# Side-chain replacements in a nanobody against ribosomal protein bS6

The target was small ribosomal subunit protein bS6 from Verrucomicrobiota: MKRYEGLYILETAGKEENIKEAIDKISDEIKAHKGKVENVQKMDKKPFARGDAERNEGYYVNIIFQAPNDALPGLRSKLALTGLIYRQLYIIEPPPPRVKAKPALETTKA

The starting nanobody, numbered sequentially along the chain, was: QVQLVETGGGLVQPGGSLRLSCTASGFSLSGHNTTWYRQAPGKQRELVAVINSLDGETNYTDSVRGRFTISRDNTKNMVYLQMNSLKPEDTAVYYCNVPGNSSWGQGTQVTVSS

The predicted pose of the binder on its target:
Amino acid sequence: MKRYEGLYILETAGKEENIKEAIDKISDEIKAHKGKVENVQKMDKKPFARGDAERNEGYYVNIIFQAPNDALPGLRSKLALTGLIYRQLYIIEPPPPRVKAKPALETTKA
Amino acid sequence: QVQLVETGGGLVQPGGSLRLSCTASGFSLSGHNTTWYRQAPGKQRELVAVINSLDGETNYTDSVRGRFTISRDNTKNMVYLQMNSLKPEDTAVYYCNVPGNSSWGQGTQVTVSS
């Protein structure tokens, strides 16, 4: 199991309920690949640089999740086939520092 | 409301080829991911191929990978599905669509039969 940050740019079709459905589909696919979603962070709509003749924009979402090391290729392919995602990028998150695990233990700075 | 138009279907022998075309009435496809679907009689509509509007990356369902190629021509407002090495199980009505559009076109019939 590794911890990942998935960076997603969603094709919203301009409707808020489509964003929720896309996030739900991503979460379900993570679970189908034996993953566990930790956190979903909705960011913003942003226009693309290539909006010359018509304006295209995407909705940016971060999802922190855990999954087996071999899950990403299948996850990426399944999500790409949905057509709902303009871009997906995955970053491996380091494990949290040990000191961070106890709020009762006071540390005055790192 | 977007109207999608699928053309290029027909009757073809196994091993044959067809090229399907997709365009939209009064609407440009260039800013949207475009997906080909198919629906065989008595089956649910299934995803076949997608082309990403941002970077042009393509993806295919396993049963067509290596035989079908999705492509796009923004100057003609067209998305294509080149279908090679056709098999009887490819027989279906083929549709194109974009995310968020609930108005499906009439589709184009592809029949692969000896």
């Amino acid at each position: 199991m590794k911890r990942y940050e998935g960076l997603y740019i969603l094709e919203t079709a301009g409707k808020e309920e489509n964003i929720k459905e896309a996030i739900d589909k991503i979460s379900d696919e993570i679970k189908a690949h034996k993953g566990k979603v930790e956190n979903v962070q909705k960011m913003d709509k942003k226009p693309f640089a290539r909006g010359d003749a018509e304006r295209n924009e995407g909705y940016y979402v971060n999802i922190i999740f855990q999954a087996p090391n071999d899950a990403l290729p299948g996850l990426r392919s399944k999500l790409a086939l949905t057509g709902l995602i303009y871009r997906q990028l995955y970053i491996i998150e380091p494990p949290p520092p040990r000191v961070k695990a106890k709020p009762a233990l006071e540390t005055t700075k790192a | 409301q977007v109207q999608l138009v699928e053309t290029g279907g027909g009757l073809v022998q196994p091993g044959g080829s067809l090229r399907l075309s997709c365009t939209a009435s009064g609407f440009s496809l260039s800013g949207h991911n475009t997906t080909w679907y198919r629906q065989a009689p008595g089956k649910q509509r299934e995803l076949v191929a997608v082309i990403n509007s941002l970077d042009g990356e393509t993806n295919y369902t396993d049963s067509v990978r290596g035989r079908f190629t999705i492509s796009r021509d923004n100057t003609k407002n067209m998305v294509y599905l080149q279908m090679n090495s056709l098999k009887p199980e490819d027989t279906a009505v083929y549709y194109c669509n974009v995310p968020g559009n609930s108005s499906w076109g009439q589709g184009t019939q592809v029949t692969v039969s000896s």

Nothing was assayed, so all structures and effects on binding are model predictions.

## 1. G31L and V50A

Relative to the starting nanobody, G31L with V50A was predicted to benefit binding. In CDR1, position 31 traded a backbone hydrogen bond to target Y86 for leucine packing against target E54. In CDR2, the smaller A50 still reached target L81. Neither replacement could be credited alone, and both entered the reference, the design on which further variants were built.

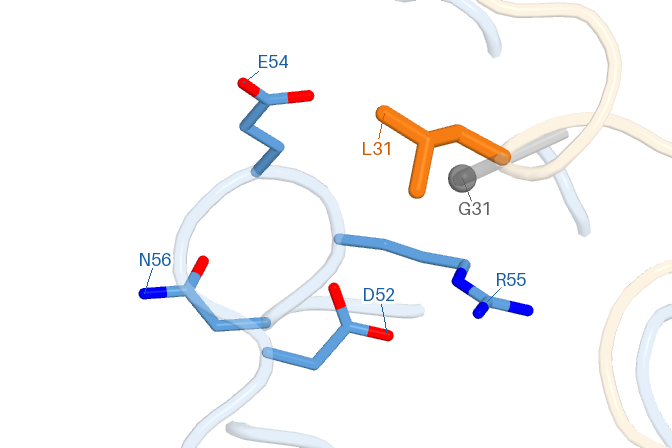
G31L near target D52, E54 and R55, with the old side chain gray, the new one orange and target residues blue. Here and below, any dashes link polar atoms that lie close in one sampled model; some don't hold up in repeat predictions, and the text doesn't count them.

## 2. T35R and G100N

Next came T35R with G100N, which hurt predicted binding badly. T35 in CDR1 had grazed target L81, T82 and G83, and G100 in CDR3 had grazed target A13 and N18. The variant could not be placed reliably, perhaps because a long, charged arginine suited the uncharged patch around target L81 poorly.

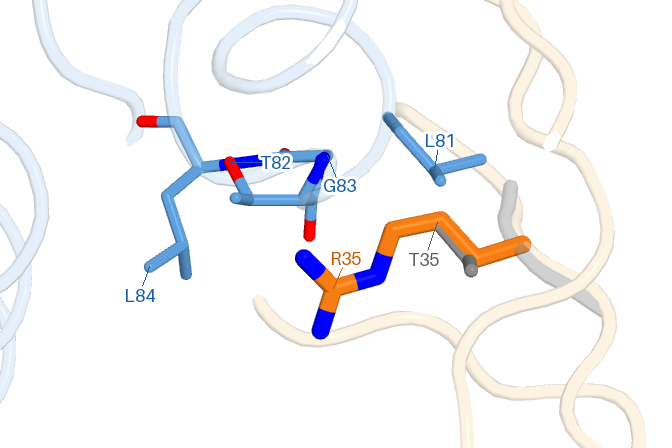
T35R overlaid on the earlier pose, beside target L81 to L84.

## 3. P99L

With P99L, the binder was expected to bind far less tightly. P99 in CDR3 had rested against target E11, and the variant had no dependable binding mode. Proline restricts the backbone, so it may have been holding the loop in a useful shape.

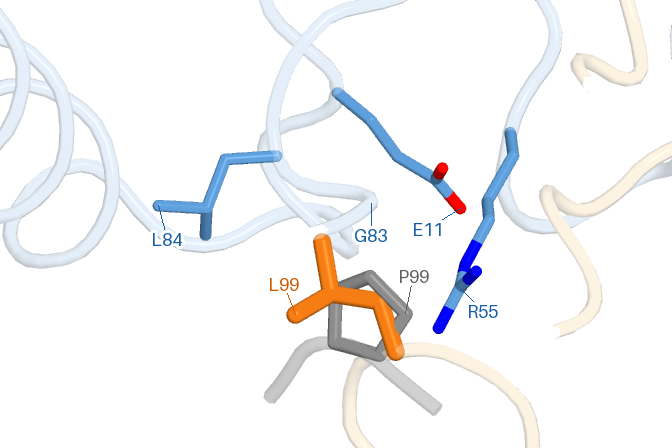
P99L with target E11, R55, G83 and L84.

## 4. G100R

Introduced into the reference, G100R was a predicted improvement. Where glycine had offered little, arginine hydrogen-bonded to the backbone of target E11 and T12 and lay against target E11, A13 and R55. Its reach and hydrogen-bond donors apparently outweighed the like charge of R55. Binder N33 also gained packing against target E11, while P99 shifted to target G83. R100 joined the reference.

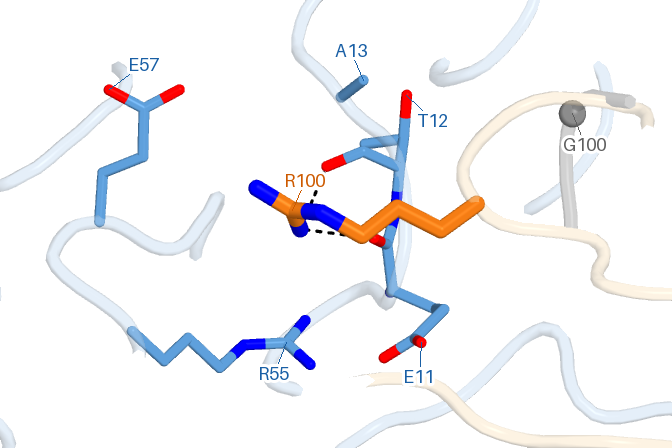
G100R near target E11, T12, A13 and R55, with the old binder overlaid on the new pose.

## 5. L31N, N33F, L54T and R100A

Together, these replacements were likely detrimental to binding. N33 in CDR1 had hydrogen-bonded to target E11, G83 and I85. The nanobody now adopted a different pose, with F33 against target E5, L7 and L89 to I91, and the other new residues making only faint contact. Removing the polar side chains of N33 and R100 may have released the original site.

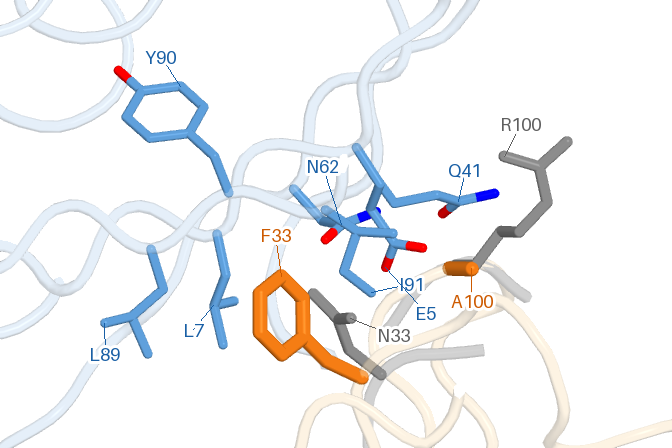
N33F and R100A near target E5, L7 and L89 to I91, with the old binder overlaid on the new pose.

## 6. L31N, L54R, P99A and R100F

As for this combination, it greatly weakened modelled binding. N31 hydrogen-bonded to target D52 and R55, and R54 to the backbone of target Y86, though close to the positive R87. A99 met target E11. F100 lay against target E54 without arginine's hydrogen bonds, a plausible cost alongside the lost proline.

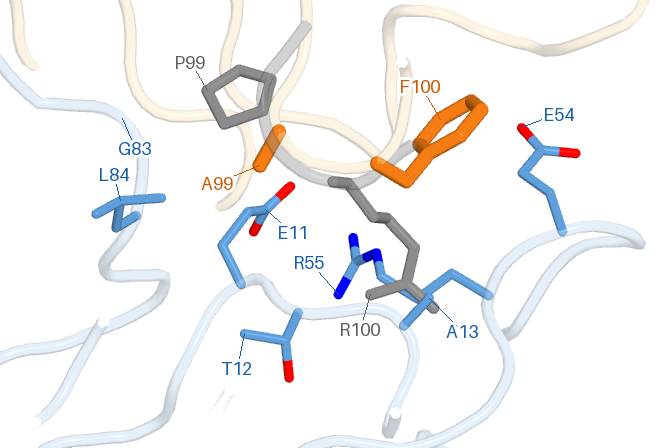
R100F and P99A with target E11, E54, R55 and G83.

## 7. N59I

With N59I, much weaker binding was expected. N59 in CDR2 had sat against target A80 and L81 on a helix. Isoleucine might seem a natural partner for those nonpolar residues, but no reliable pose emerged, and the contacts did not explain the loss.

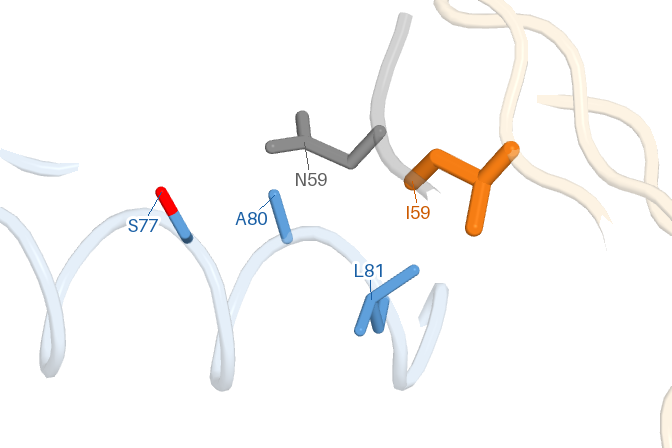
N59I beside target S77, A80 and L81.

## 8. N33T

In this binder, N33T was a large predicted setback. Threonine still touched target G83 and hydrogen-bonded to target E11, but asparagine's bonds to the backbone of target G83 and I85 disappeared. Binder N52 also lost its bond to I85. The shorter, branched side chain probably could not bridge the backbone groups that the amide had reached.

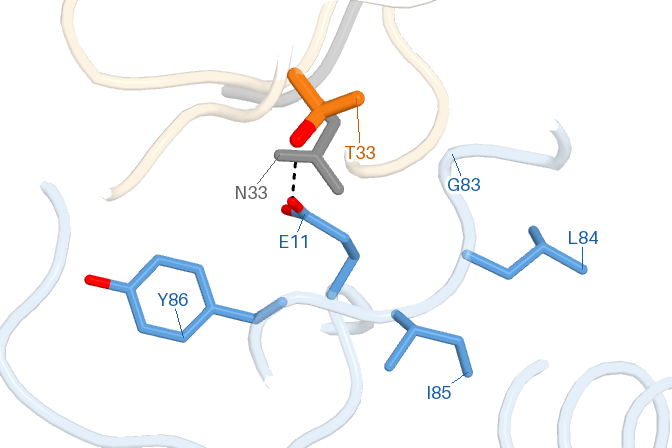
N33T with target E11 and G83 to Y86.

## 9. L31N, T35N, S53T and P99Y

Relative to the reference, this set was likely very harmful to binding. L31 and P99 had contacted target E54 and G83 respectively, while T35 and S53 only skimmed the surface. The new contacts were too uncertain to read, though losing proline was a reasonable suspect after P99L.

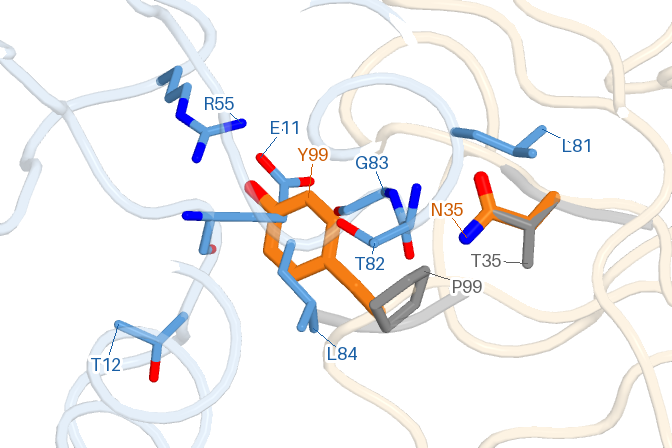
P99Y and T35N overlaid on the earlier pose, near target E11 and L81 to L84.

## 10. S53I

Then came S53I, which sharply reduced predicted binding. S53 in CDR2 had lightly brushed target E11, R55 and Y86, whereas isoleucine settled against Y86. That added contact did not account for the result; the loop may simply have tolerated bulk poorly here.

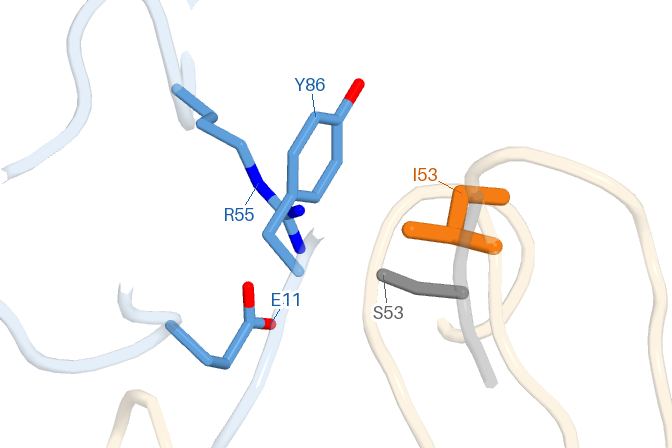
S53I with target E11, R55 and Y86.

## 11. T35E and R100F

With T35E and R100F, the nanobody was expected to bind far more weakly, and its placement was uncertain. Phenylalanine could not reproduce R100's hydrogen bonds to target E11 and T12, and glutamate put a charge where T35 had faced uncharged target L81 to G83. Either could have been responsible.

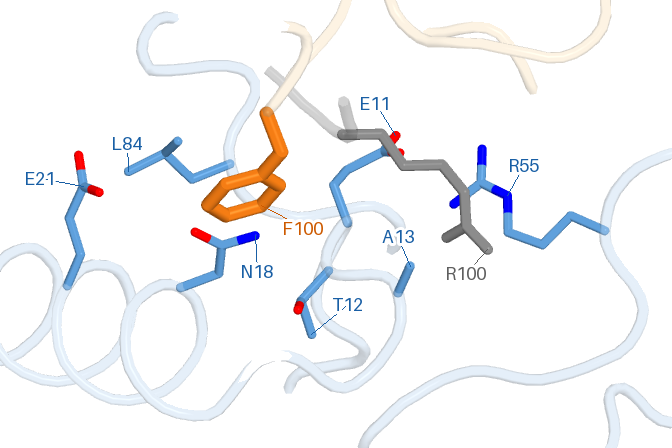
R100F near target E11, T12, A13 and R55.

## 12. L31V and L54D

Introduced together, L31V and L54D were about neutral for predicted binding. V31 kept contact with target E54, adding packing against target D52 and a backbone hydrogen bond to target R55. L54 in CDR2 had leaned on target Y86 and R87; aspartate hydrogen-bonded to the former and formed a salt bridge with the latter. Despite the matched charges, the pair brought no clear gain and was not kept.

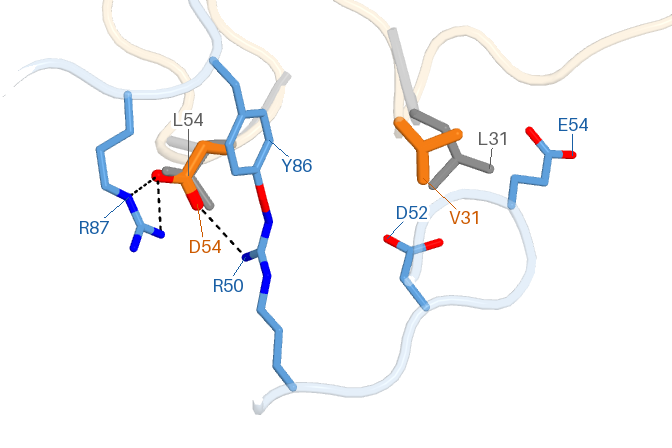
L31V and L54D with target D52, E54, Y86 and R87.

## 13. L31F and H32D

Against the reference, L31F with H32D was predicted to be strongly detrimental. Position 31 moved from target E54 to R55. H32 had hardly contacted target E11, and aspartate now set a like charge beside it. Binder R100 lost its bond to E11 and its packing against target A13, and L54 left target R87. Repulsion may have unsettled the interface, despite new hydrogen bonds to target S77 and E54.

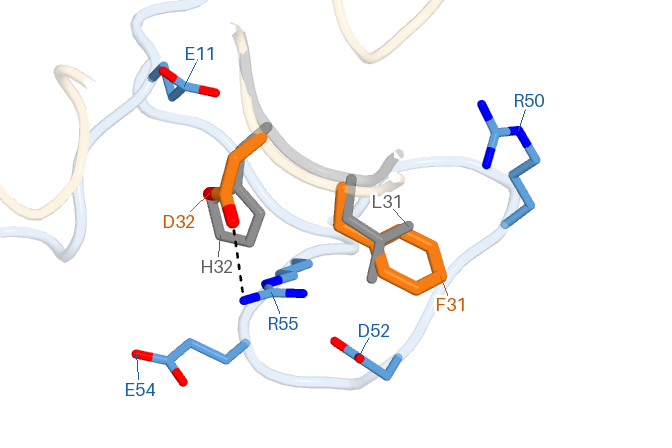
L31F and H32D with target E11, E54 and R55.

## 14. A50V, N52R, L54F and P99A

As for these replacements, they severely hurt computed binding and left no trustworthy pose. A50V merely restored the starting residue beside target L81, and L54F enlarged a side chain by target Y86. Likelier culprits were the loss of P99 and of N52, which had hydrogen-bonded to the backbone of target I85 and Y86.

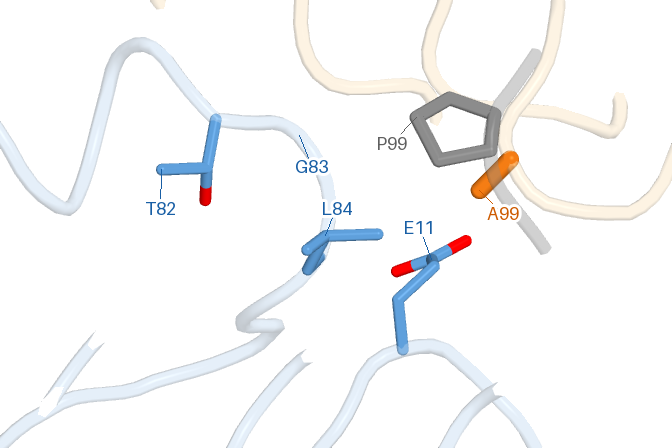
P99A with target E11 and T82 to L84.

## 15. N33L, N52F, S53Y and L54R

With this set, binding was expected to be much looser, and the complex could not be modelled convincingly. Both asparagines that had bonded to the target backbone at G83, I85 and Y86 became nonpolar. That probably mattered, but could not be separated from the changes at binder positions 53 and 54.

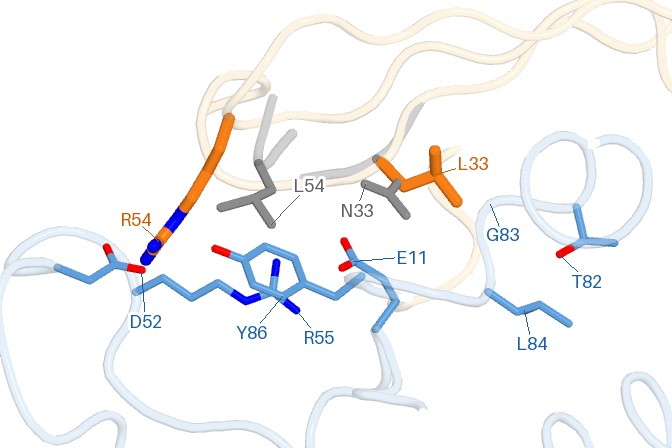
N33L and L54R overlaid on the earlier pose, near target E11, G83 and Y86.

## 16. T35F and N59H

Added to the reference, T35F and N59H were a major setback for modelled binding. F35 pressed against target G83, while H59 kept contact with target A80 and L81 and hydrogen-bonded to target S77. However, binder N33 lost its bonds to target E11 and G83, gaining one to the backbone of Y86. The bulky ring at 35 may have displaced it.

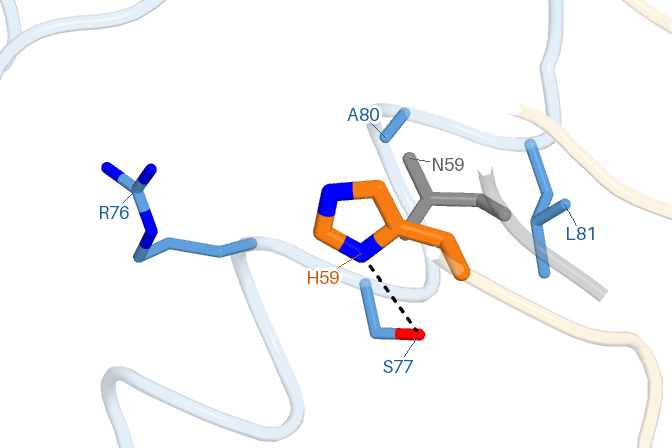
N59H beside target R76, S77, A80 and L81.

## 17. L31Y, L54I, P99E and R100G

This group was likely highly detrimental to binding, and no credible pose was found. Besides replacing the leucines facing target E54 and Y86, it removed P99's rigidity and R100's bonds to target E11 and T12. Earlier single replacements pointed to those CDR3 losses as probable causes.

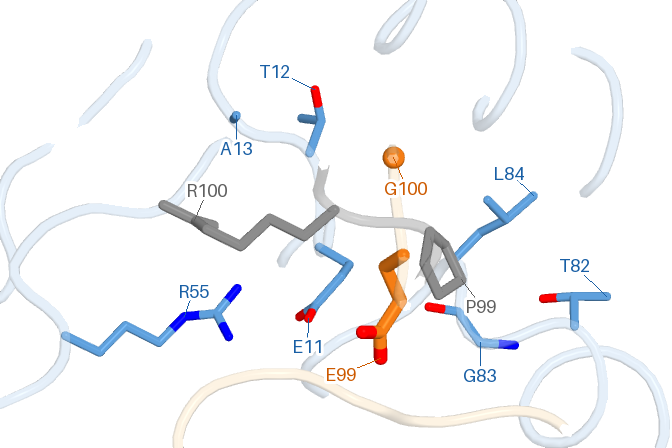
R100G and P99E overlaid on the earlier pose, near target E11, T12, A13 and G83.

## 18. S28T, S53G, L54R and S102K

Next came S28T, S53G, L54R and S102K, which together helped predicted binding. Neither S28 nor S102 had held a steady contact. Now T28 in CDR1 hydrogen-bonded to target E54 through backbone and side chain, and K102 in CDR3 formed a salt bridge with target E21. G53 only grazed target Y86, while R54 kept the packing against target Y86 and R87 despite the latter's like charge.

Binder H32 gained contact with target E54 and R55, although N52 lost its bond to target I85. Engaging the target's acidic side chains plausibly drove the gain, but no replacement was isolated. All four entered the reference.

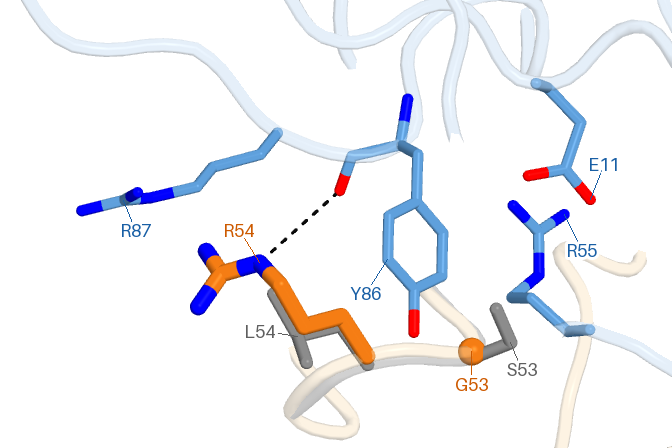
L54R and S53G with target E11, R55, Y86 and R87.

## 19. G53Y and R54A

With G53Y and R54A, the binder was expected to bind far less tightly. Y53 lay against target R55 and Y86 and hydrogen-bonded to R55, while A54 kept target Y86 but lost R87. Binder H32 lost its packing against target E54 and R55, and R100 lost its bond to target E11 while gaining packing against T12. Tyrosine may have crowded its neighbours, though the shortened residue 54 could also have contributed.

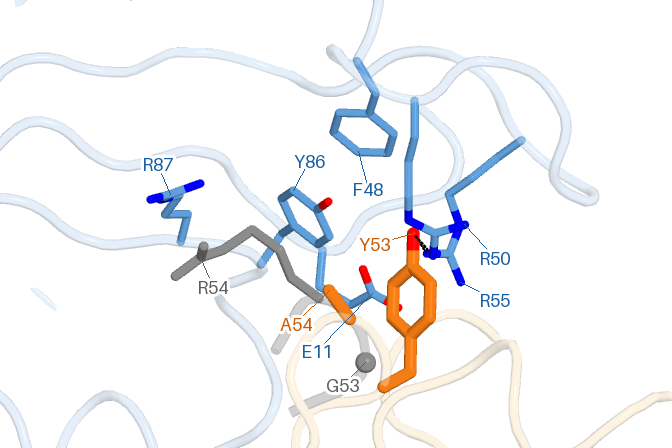
G53Y and R54A with target E11, R55, Y86 and R87.

## The final design and what the predictions favor

Variant 18 was the best overall, with far better predicted binding than the start. It carried S28T, G31L, V50A, S53G, L54R, G100R and S102K: QVQLVETGGGLVQPGGSLRLSCTASGFTLSLHNTTWYRQAPGKQRELVAAINGRDGETNYTDSVRGRFTISRDNTKNMVYLQMNSLKPEDTAVYYCNVPRNKSWGQGTQVTVSS

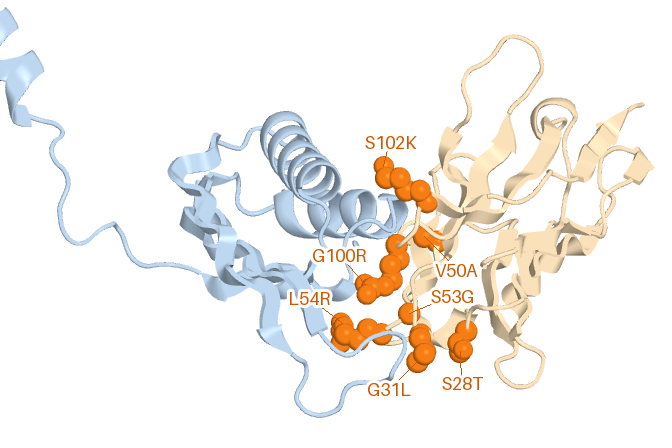
The final complex, with the target pale blue, the binder pale orange and side chains that differ from the start as orange spheres.

The predictions favor polar side chains that reach the target's backbone: asparagine at binder position 33 for target G83 and I85, asparagine at 52 for target Y86, and arginine at 100 for target E11, with proline preserved at 99. Binder L47, A50 and N59 provide the packing around target L81.

Around that core, the favored design pairs binder E57 with target R76, K102 with target E21, and T28 with target E54, though none of these was tested alone. Position 31 appears to accept leucine or valine. Position 54 accepted leucine, aspartate or arginine in different combinations, suggesting that contact with target Y86 and R87 matters more than charge.

The predictions argue against threonine at binder position 33, isoleucine at 59, bulk at 53 and losing P99 or R100. Combined replacements also cast doubt on large or charged residues at 35, an acid at 32 and nonpolar residues at 33 or 52. Added contacts were generally a poor trade when N33 or R100 lost its backbone hydrogen bond with target E11.